Student: The target is a bacterial peptidase C39 domain-containing protein: MVVHDLDQYGKFRAYSNRNFSRGSFDMGVKLNVPMVTQQRQMSCWYASACMVAYFRQAGPRLGLPEKWKANNGIRISDFIKLAQAEGLKSVKSPATALTDQQLEVILRNCGPVWCAGMWDGLPHIVVLTGVENGKVFINDPSPSKREREETLAWFNQKLCNNIQGCMMYQPR

The starting minibinder is: DEEPSNAEKTRGARMLLRIVRTSKSREARRNALFKLEFAREVFLANPARFREELREIDEELKKAEQ

Structure prediction before any mutation:
């Protein structure tokens, strides 16, 4: 299990609970994740890794520079190499659909999640940033899409959850 | 009954196959082939449903290995 400390939500609360004095209690999680758009057609994996890392701390060294330079994208076999290079951990997702509550626990404990899937019918990497009442919040590095709201059903149907490393996060 | 996301994945794969087969841009064809490698692994989780797509993807990947 990649979920660590439930009592370690202070950082998430600082990013996800801004200005809640206006209404009733929040019934979900929405993290403030810096948007990074991909600068090359095949670099969604890099931009998404940057967003996950920058949620923790801004920094100049991220990614697999040689693959970024080549604009080759990454293969499924490279997911583990990316994780090793960036200090990412995998979220072990069940073979079945994820619930609101499971995603909420993941976001609170792990932060934003680098996610591989066929989100609009094509292979792509996005960042899960929140969940609330059957909706998911996504930062899409594609310049034409960016911040997205989608259904939980959409997420579960499009995530490639049988591929190792399909969900990765930056540990504290 | 057919899950809607499967039809969308088929359309996505068909679009990538069209790019590989018809695009004049070597970069566009190369990028589409990379995405087809990924889609292939996704489709292998349900090979009966994606039999036609897998056959076509394998044909184009094989041609590219020349």
């Amino acid at each position: 299990m990649v979920v660590h400390d439930l009592d370690q939500y202070g950082k998430f609360r600082a990013y996800s609970n801004r200005n809640f004095s206006r209404g009733s209690f929040d019934m979900g999680v929405k993290l403030n994740v810096p948007m990074v758009t991909q600068q090359r057609q095949m670099s969604c994996w890099y931009a998404s890794a940057c967003m996950v890392a920058y949620f923790r701390q801004a920094g100049p060294r991220l990614g697999l520079p040689e693959k970024w330079k080549a604009n080759n994208g990454i293969r499924i076999s490279d997911f583990i190499k990316l994780a090793q290079a960036e200090g990412l951990k995998s979220v072990k997702s069940p073979a079945t659909a994820l619930t609101d509550q499971q995603l909420e626990v993941i976001l609170r404990n792990c932060g934003p999640v680098w996610c591989a899937g066929m989100w609009d019918g094509l292979p792509h990497i996005v960042v899960l940033t929140g969940v609330e009442n059957g909706k998911v919040f996504i930062n899409d590095p594609s310049p034409s899409k960016r911040e997205r709201e989608e259904t939980l059903a959409w997420f579960n149907q499009k995530l490639c959850n049988n591929i190792q490393g399909c969900m990765m996060y930056q540990p504290r | 009954d057919e899950e809607p996301s499967n039809a969308e994945k088929t359309r996505g794969a068909r679009m990538l196959l069209r790019i590989v087969r018809t695009s004049k841009s070597r970069e566009a064809r190369r990028n589409a082939l990379f995405k087809l490698e990924f889609a292939r692994e996704v489709f292998l989780a349900n090979p009966a449903r994606f039999r036609e797509e897998l056959r076509e993807i394998d044909e184009e990947l094989k041609k590219a290995e020349q």

Tutor: None of these binders has been made or tested, so every structure and binding effect is a prediction.

Student: In the binder's second helix, N31 hydrogen-bonds to target Q41 and rests against M42. Does N31→T leave predicted binding better or worse?

Tutor: Much worse, with no reliable pose. Threonine is shorter and branched, so it probably cannot reproduce the amide's hydrogen bonding.

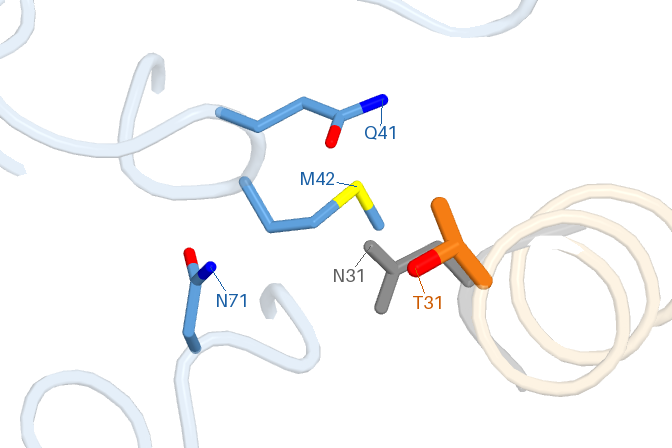
N31→T near target Q41, M42 and N71, with the old side chain gray, the new one orange and target residues blue. Each close-up shows one of several predicted models, with close polar atoms joined by dashes; the text follows the consensus of the predictions, so the two can differ.

Student: Nearby, binder F34 lies against target M42, N72, G73 and R75. Would F34→D hurt?

Tutor: Yes, it is predicted to hurt badly, leaving no convincing complex. Aspartate might seem to suit R75, but the ring's broad surface apparently matters more.

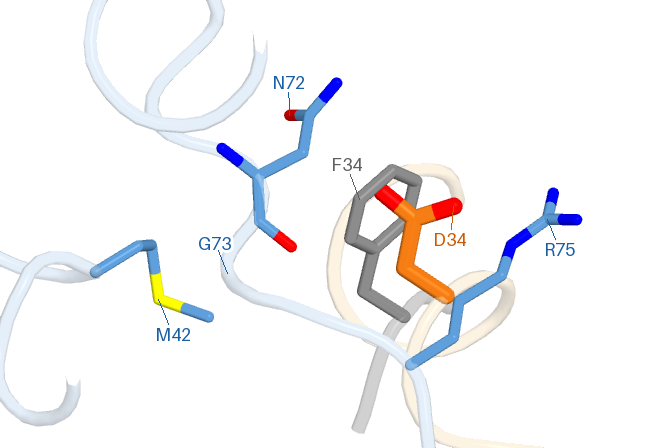
F34→D beside target M42, N72, G73 and R75.

Student: In the first helix, A13 grazes target G121 and L16 meets L122. Briefly: A13→V/L16→R/F34→N and predicted binding?

Tutor: Greatly impaired, with no dependable pose. Losing the ring again could suffice, though the other substitutions may contribute.

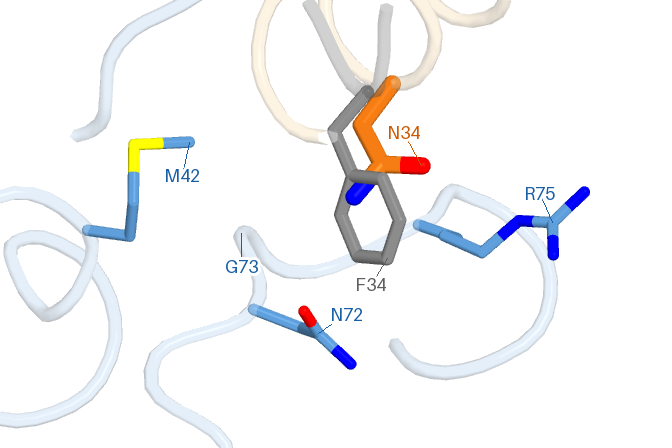
F34→N beside target M42, N72, G73 and R75.

Student: Binder R30 hydrogen-bonds to target N72 and the backbone of N71. Weaker or stronger in the model with R30→L?

Tutor: Far weaker. L30 makes no lasting contact, and binder F38 loses target F79. This polar loop seems to need a hydrogen-bond donor, which leucine's side chain lacks.

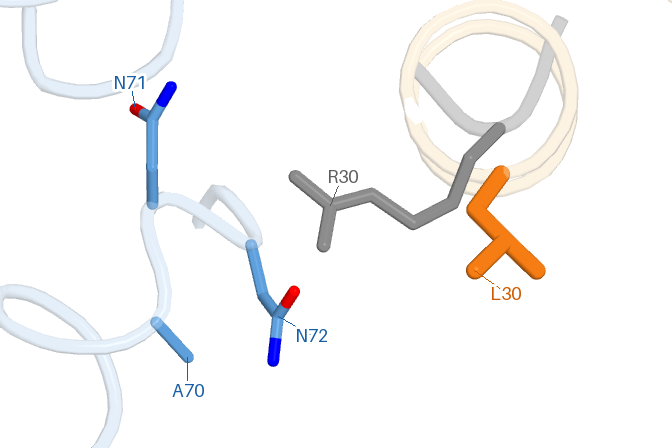
R30→L near target A70, N71 and N72.

Student: Binder F38 sits among target I76, F79, A116, P123, C160 and I163. With the G121 and L122 contacts also changing, is A13→G/L16→V/F38→W predicted to bind better or worse?

Tutor: Much worse; no trustworthy pose emerges. Tryptophan may crowd that hydrophobic pocket, but glycine and valine could also destabilize the first helix.

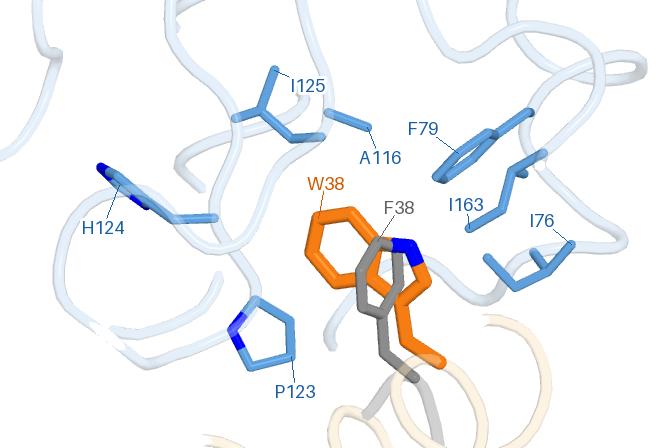
F38→W among target residues including I76, F79, A116 and P123.

Student: Binder K9 touches target M118 and hydrogen-bonds to Q157's backbone, while E41 touches I76. Would K9→R/F34→D/E41→N hurt?

Tutor: Yes, severely, in the prediction, and the pose is uncertain. F34→D does that alone, so we learn little about its companions.

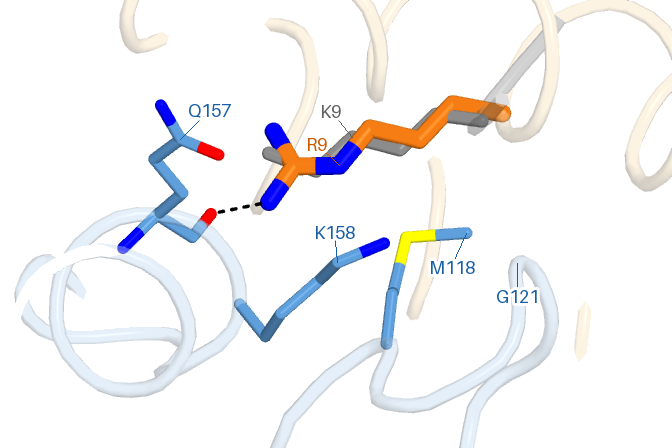
K9→R near target M118, G121, Q157 and K158.

Student: Binder A45 rests on target N162. What does K9→G/F34→M/A45→E do to modelled binding?

Tutor: Impairs it sharply. E45 adds a hydrogen bond to N162, but G9 only brushes M118 and G121, and M34 keeps G73 and R75 while losing M42 and N72. The lost packing plausibly outweighs the gain.

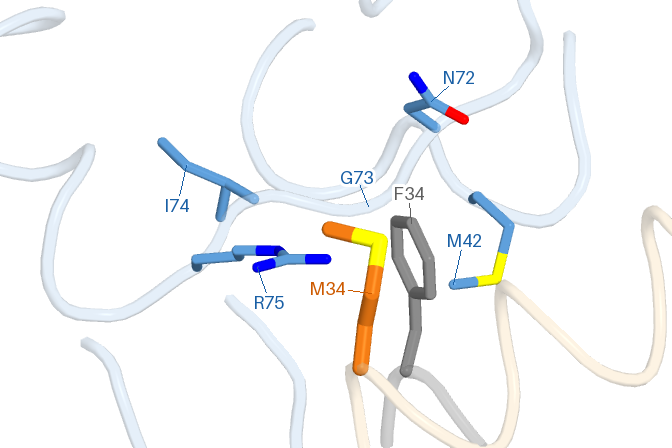
F34→M beside target M42, N72, G73 and R75.

Student: Binder S5 touches target K158, E27 hydrogen-bonds to N71, and F38 occupies the pocket. Is S5→D/E27→D/F38→M expected to be weaker or stronger?

Tutor: Stronger, so it becomes the parent sequence. D5 forms a salt bridge with K158 and touches Q157. D27 loses steady contact, while M38 keeps I76, F79 and P123. Binder N31 gains hydrogen bonds to the backbones of N71 and G73, and K35 leaves M42. The new charge pair and a flexible pocket residue may help, but their effects cannot be separated.

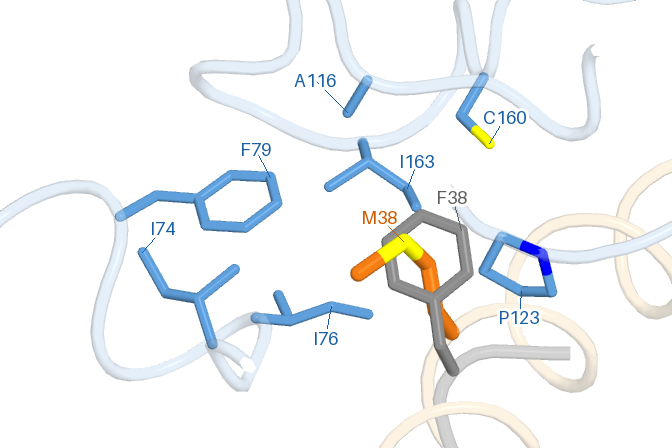
F38→M among target residues including I76, F79 and P123.

Student: Binder E2, in the first helix, has no regular target contact. Better or worse predicted binding with E2→A?

Tutor: Better, and it joins the parent sequence. A2 makes no steady contact either, and binder F43 loses its contact with target M118, so the contacts do not explain the gain.

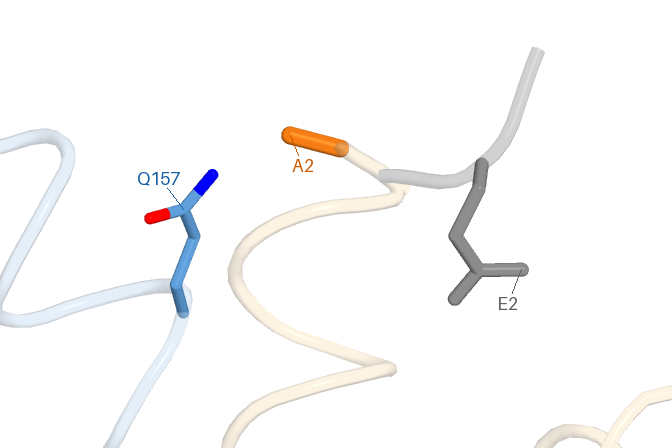
E2→A near target Q157, with the old binder overlaid on the new pose.

Student: Binder K9 touches target M118 and Q157, and K35 meets P123, hydrogen-bonding to its backbone. E41 now touches I76 and I163, with a backbone hydrogen bond to N162. Would K9→M/K35→M/E41→V hurt?

Tutor: No, it should actually help, and all three enter the parent sequence. M9 lies against M118, M35 against L122 and P123, and V41 against C160 and I163. Binder N6 and A2's backbone gain hydrogen bonds to Q157, although D5 loses Q157, F34 loses N72, and E8 nears the like-charged D120. Together, the nonpolar side chains probably suit this greasy surface better than charged ones.

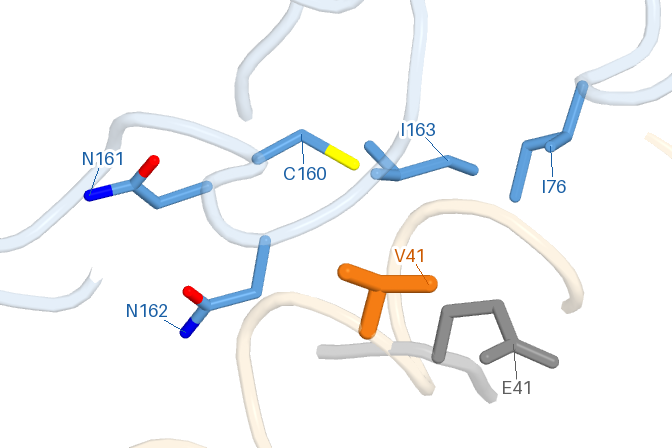
E41→V near target I76, C160, N162 and I163.

Student: In this parent sequence, M9 and F43 both touch target M118, while E37 pairs with R75 and touches I76. Briefly: M9→F/E37→Q/F43→W and predicted binding?

Tutor: Heavily impaired, without a credible pose. Larger rings may crowd M118, and glutamine gives up the charge that pairs with R75.

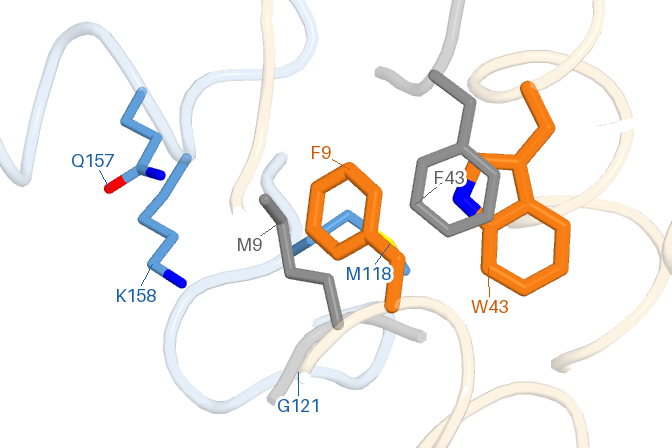
M9→F/F43→W near target M118, G121, Q157 and K158.

Student: Binder E8 touches target D120 and G121 and pairs with K158. N31 meets M42 and G73's backbone, and V42 touches M118 and C160. Weaker or stronger in the model with E8→L/N31→Q/V42→K?

Tutor: Far weaker, with no settled pose. Leucine removes the repulsion from D120 but also the salt bridge. Lysine puts charge on a nonpolar patch, and glutamine may overreach. Any could be responsible.

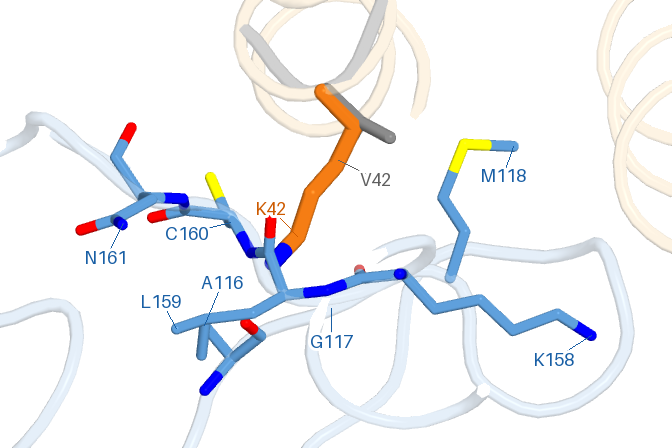
V42→K near target M118, L159 and C160, with the variant overlaid on the parent's pose.

Student: Binder F34 and E37 both contact target R75, and N31 bonds to G73. Does N31→Q/F34→R/E37→V make predicted binding better or worse?

Tutor: Much worse, and no clear pose is found. Putting a positive charge beside R75 while removing its acidic partner is a likely cause, though glutamine may contribute.

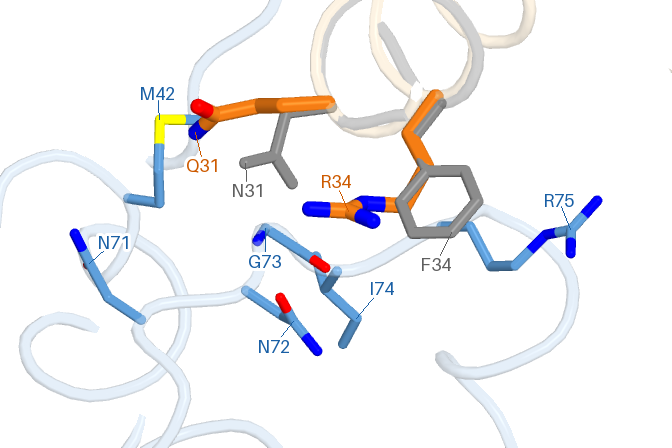
N31→Q/F34→R near target M42, G73 and R75, with the variant overlaid on the parent's pose.

Student: Binder V41 and V42 cover target M118, C160 and I163, near the E37 pairing with R75. Would E37→R/V41→E/V42→Q hurt?

Tutor: Yes, a large loss is predicted, with no firm pose. Arginine would be expected to repel R75, and the polar replacements probably suit the hydrophobic patch poorly.

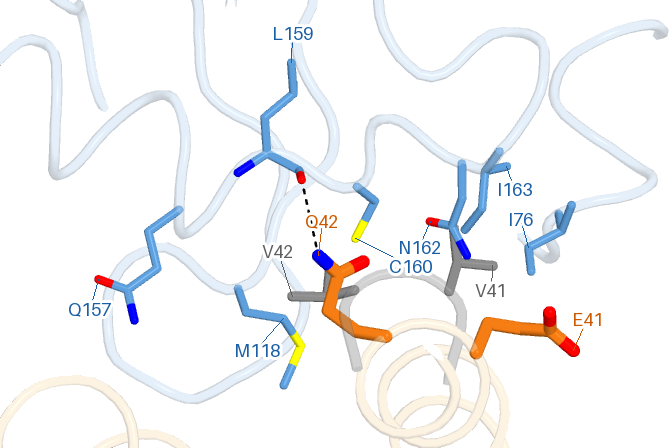
V41→E/V42→Q near target I76, M118, C160 and I163.

Student: Binder N6 hydrogen-bonds to target Q157, M35 touches L122 and P123, and M38 touches I76, F79 and P123. What about N6→Y/M35→Q/M38→H and modelled binding?

Tutor: It falls steeply. Y6 touches Q157 without the hydrogen bond. Q35 trades L122 for M42 and bonds to P123's backbone. H38 reaches A116, C160 and I163 but loses F79. Contacts remain plentiful, so burying polar groups may be the cost.

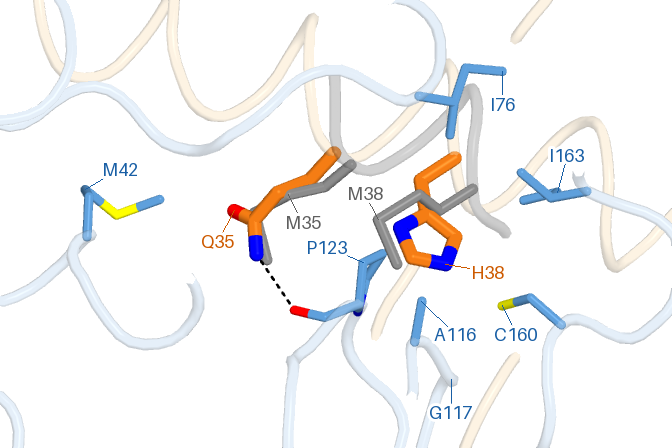
M35→Q/M38→H among target residues including M42, I76, P123 and I163.

Student: Binder E8 pairs with target K158, L16 touches L122, and E37 pairs with R75. Is E8→D/L16→V/E37→W expected to be weaker or stronger?

Tutor: Far weaker, with no reliable pose. Tryptophan cannot keep the R75 salt bridge, and the shorter aspartate and valine may not reach their partners.

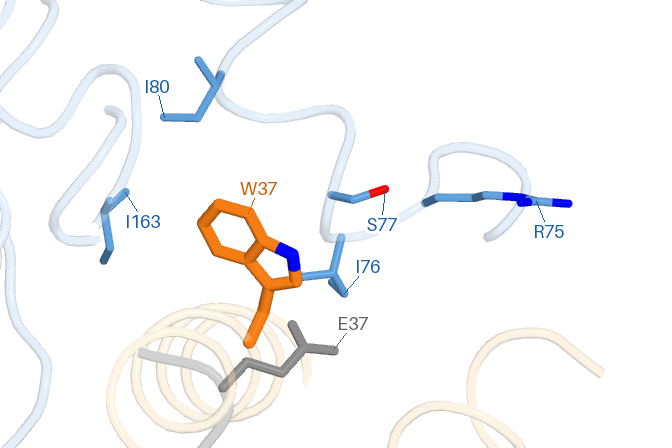
E37→W near target R75, I76, S77, I80 and I163.

Student: Which design is best overall?

Tutor: The one carrying E2→A/S5→D/K9→M/E27→D/K35→M/F38→M/E41→V, with a confidently modelled interface and much better predicted binding than the start: DAEPDNAEMTRGARMLLRIVRTSKSRDARRNALFMLEMARVVFLANPARFREELREIDEELKKAEQ

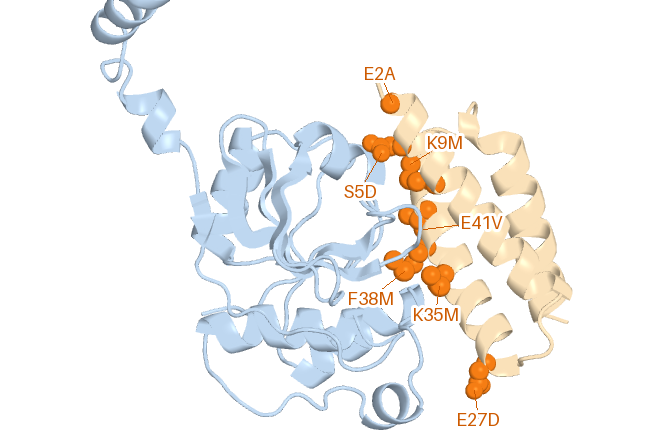
The final complex, target pale blue and binder pale orange, with side chains that differ from the start as orange spheres.

Student: What does this target want from a binder?

Tutor: The predictions favor a nonpolar center: methionine at binder positions 9, 35 and 38 and valine at 41 and 42, covering target I76, F79, M118, L122, P123, C160 and I163. Around it, they favor R30 and N31 hydrogen-bonding to the N71 to G73 loop, the F34 ring and acidic E37 against R75, and acidic D5 and E8 by K158.

The clearest evidence is for keeping R30, N31 and F34, where lone substitutions are very costly. The other interface preferences come from combined changes and are less certain. They suggest avoiding bulkier rings or polar groups in the center, and positive charge beside target R75.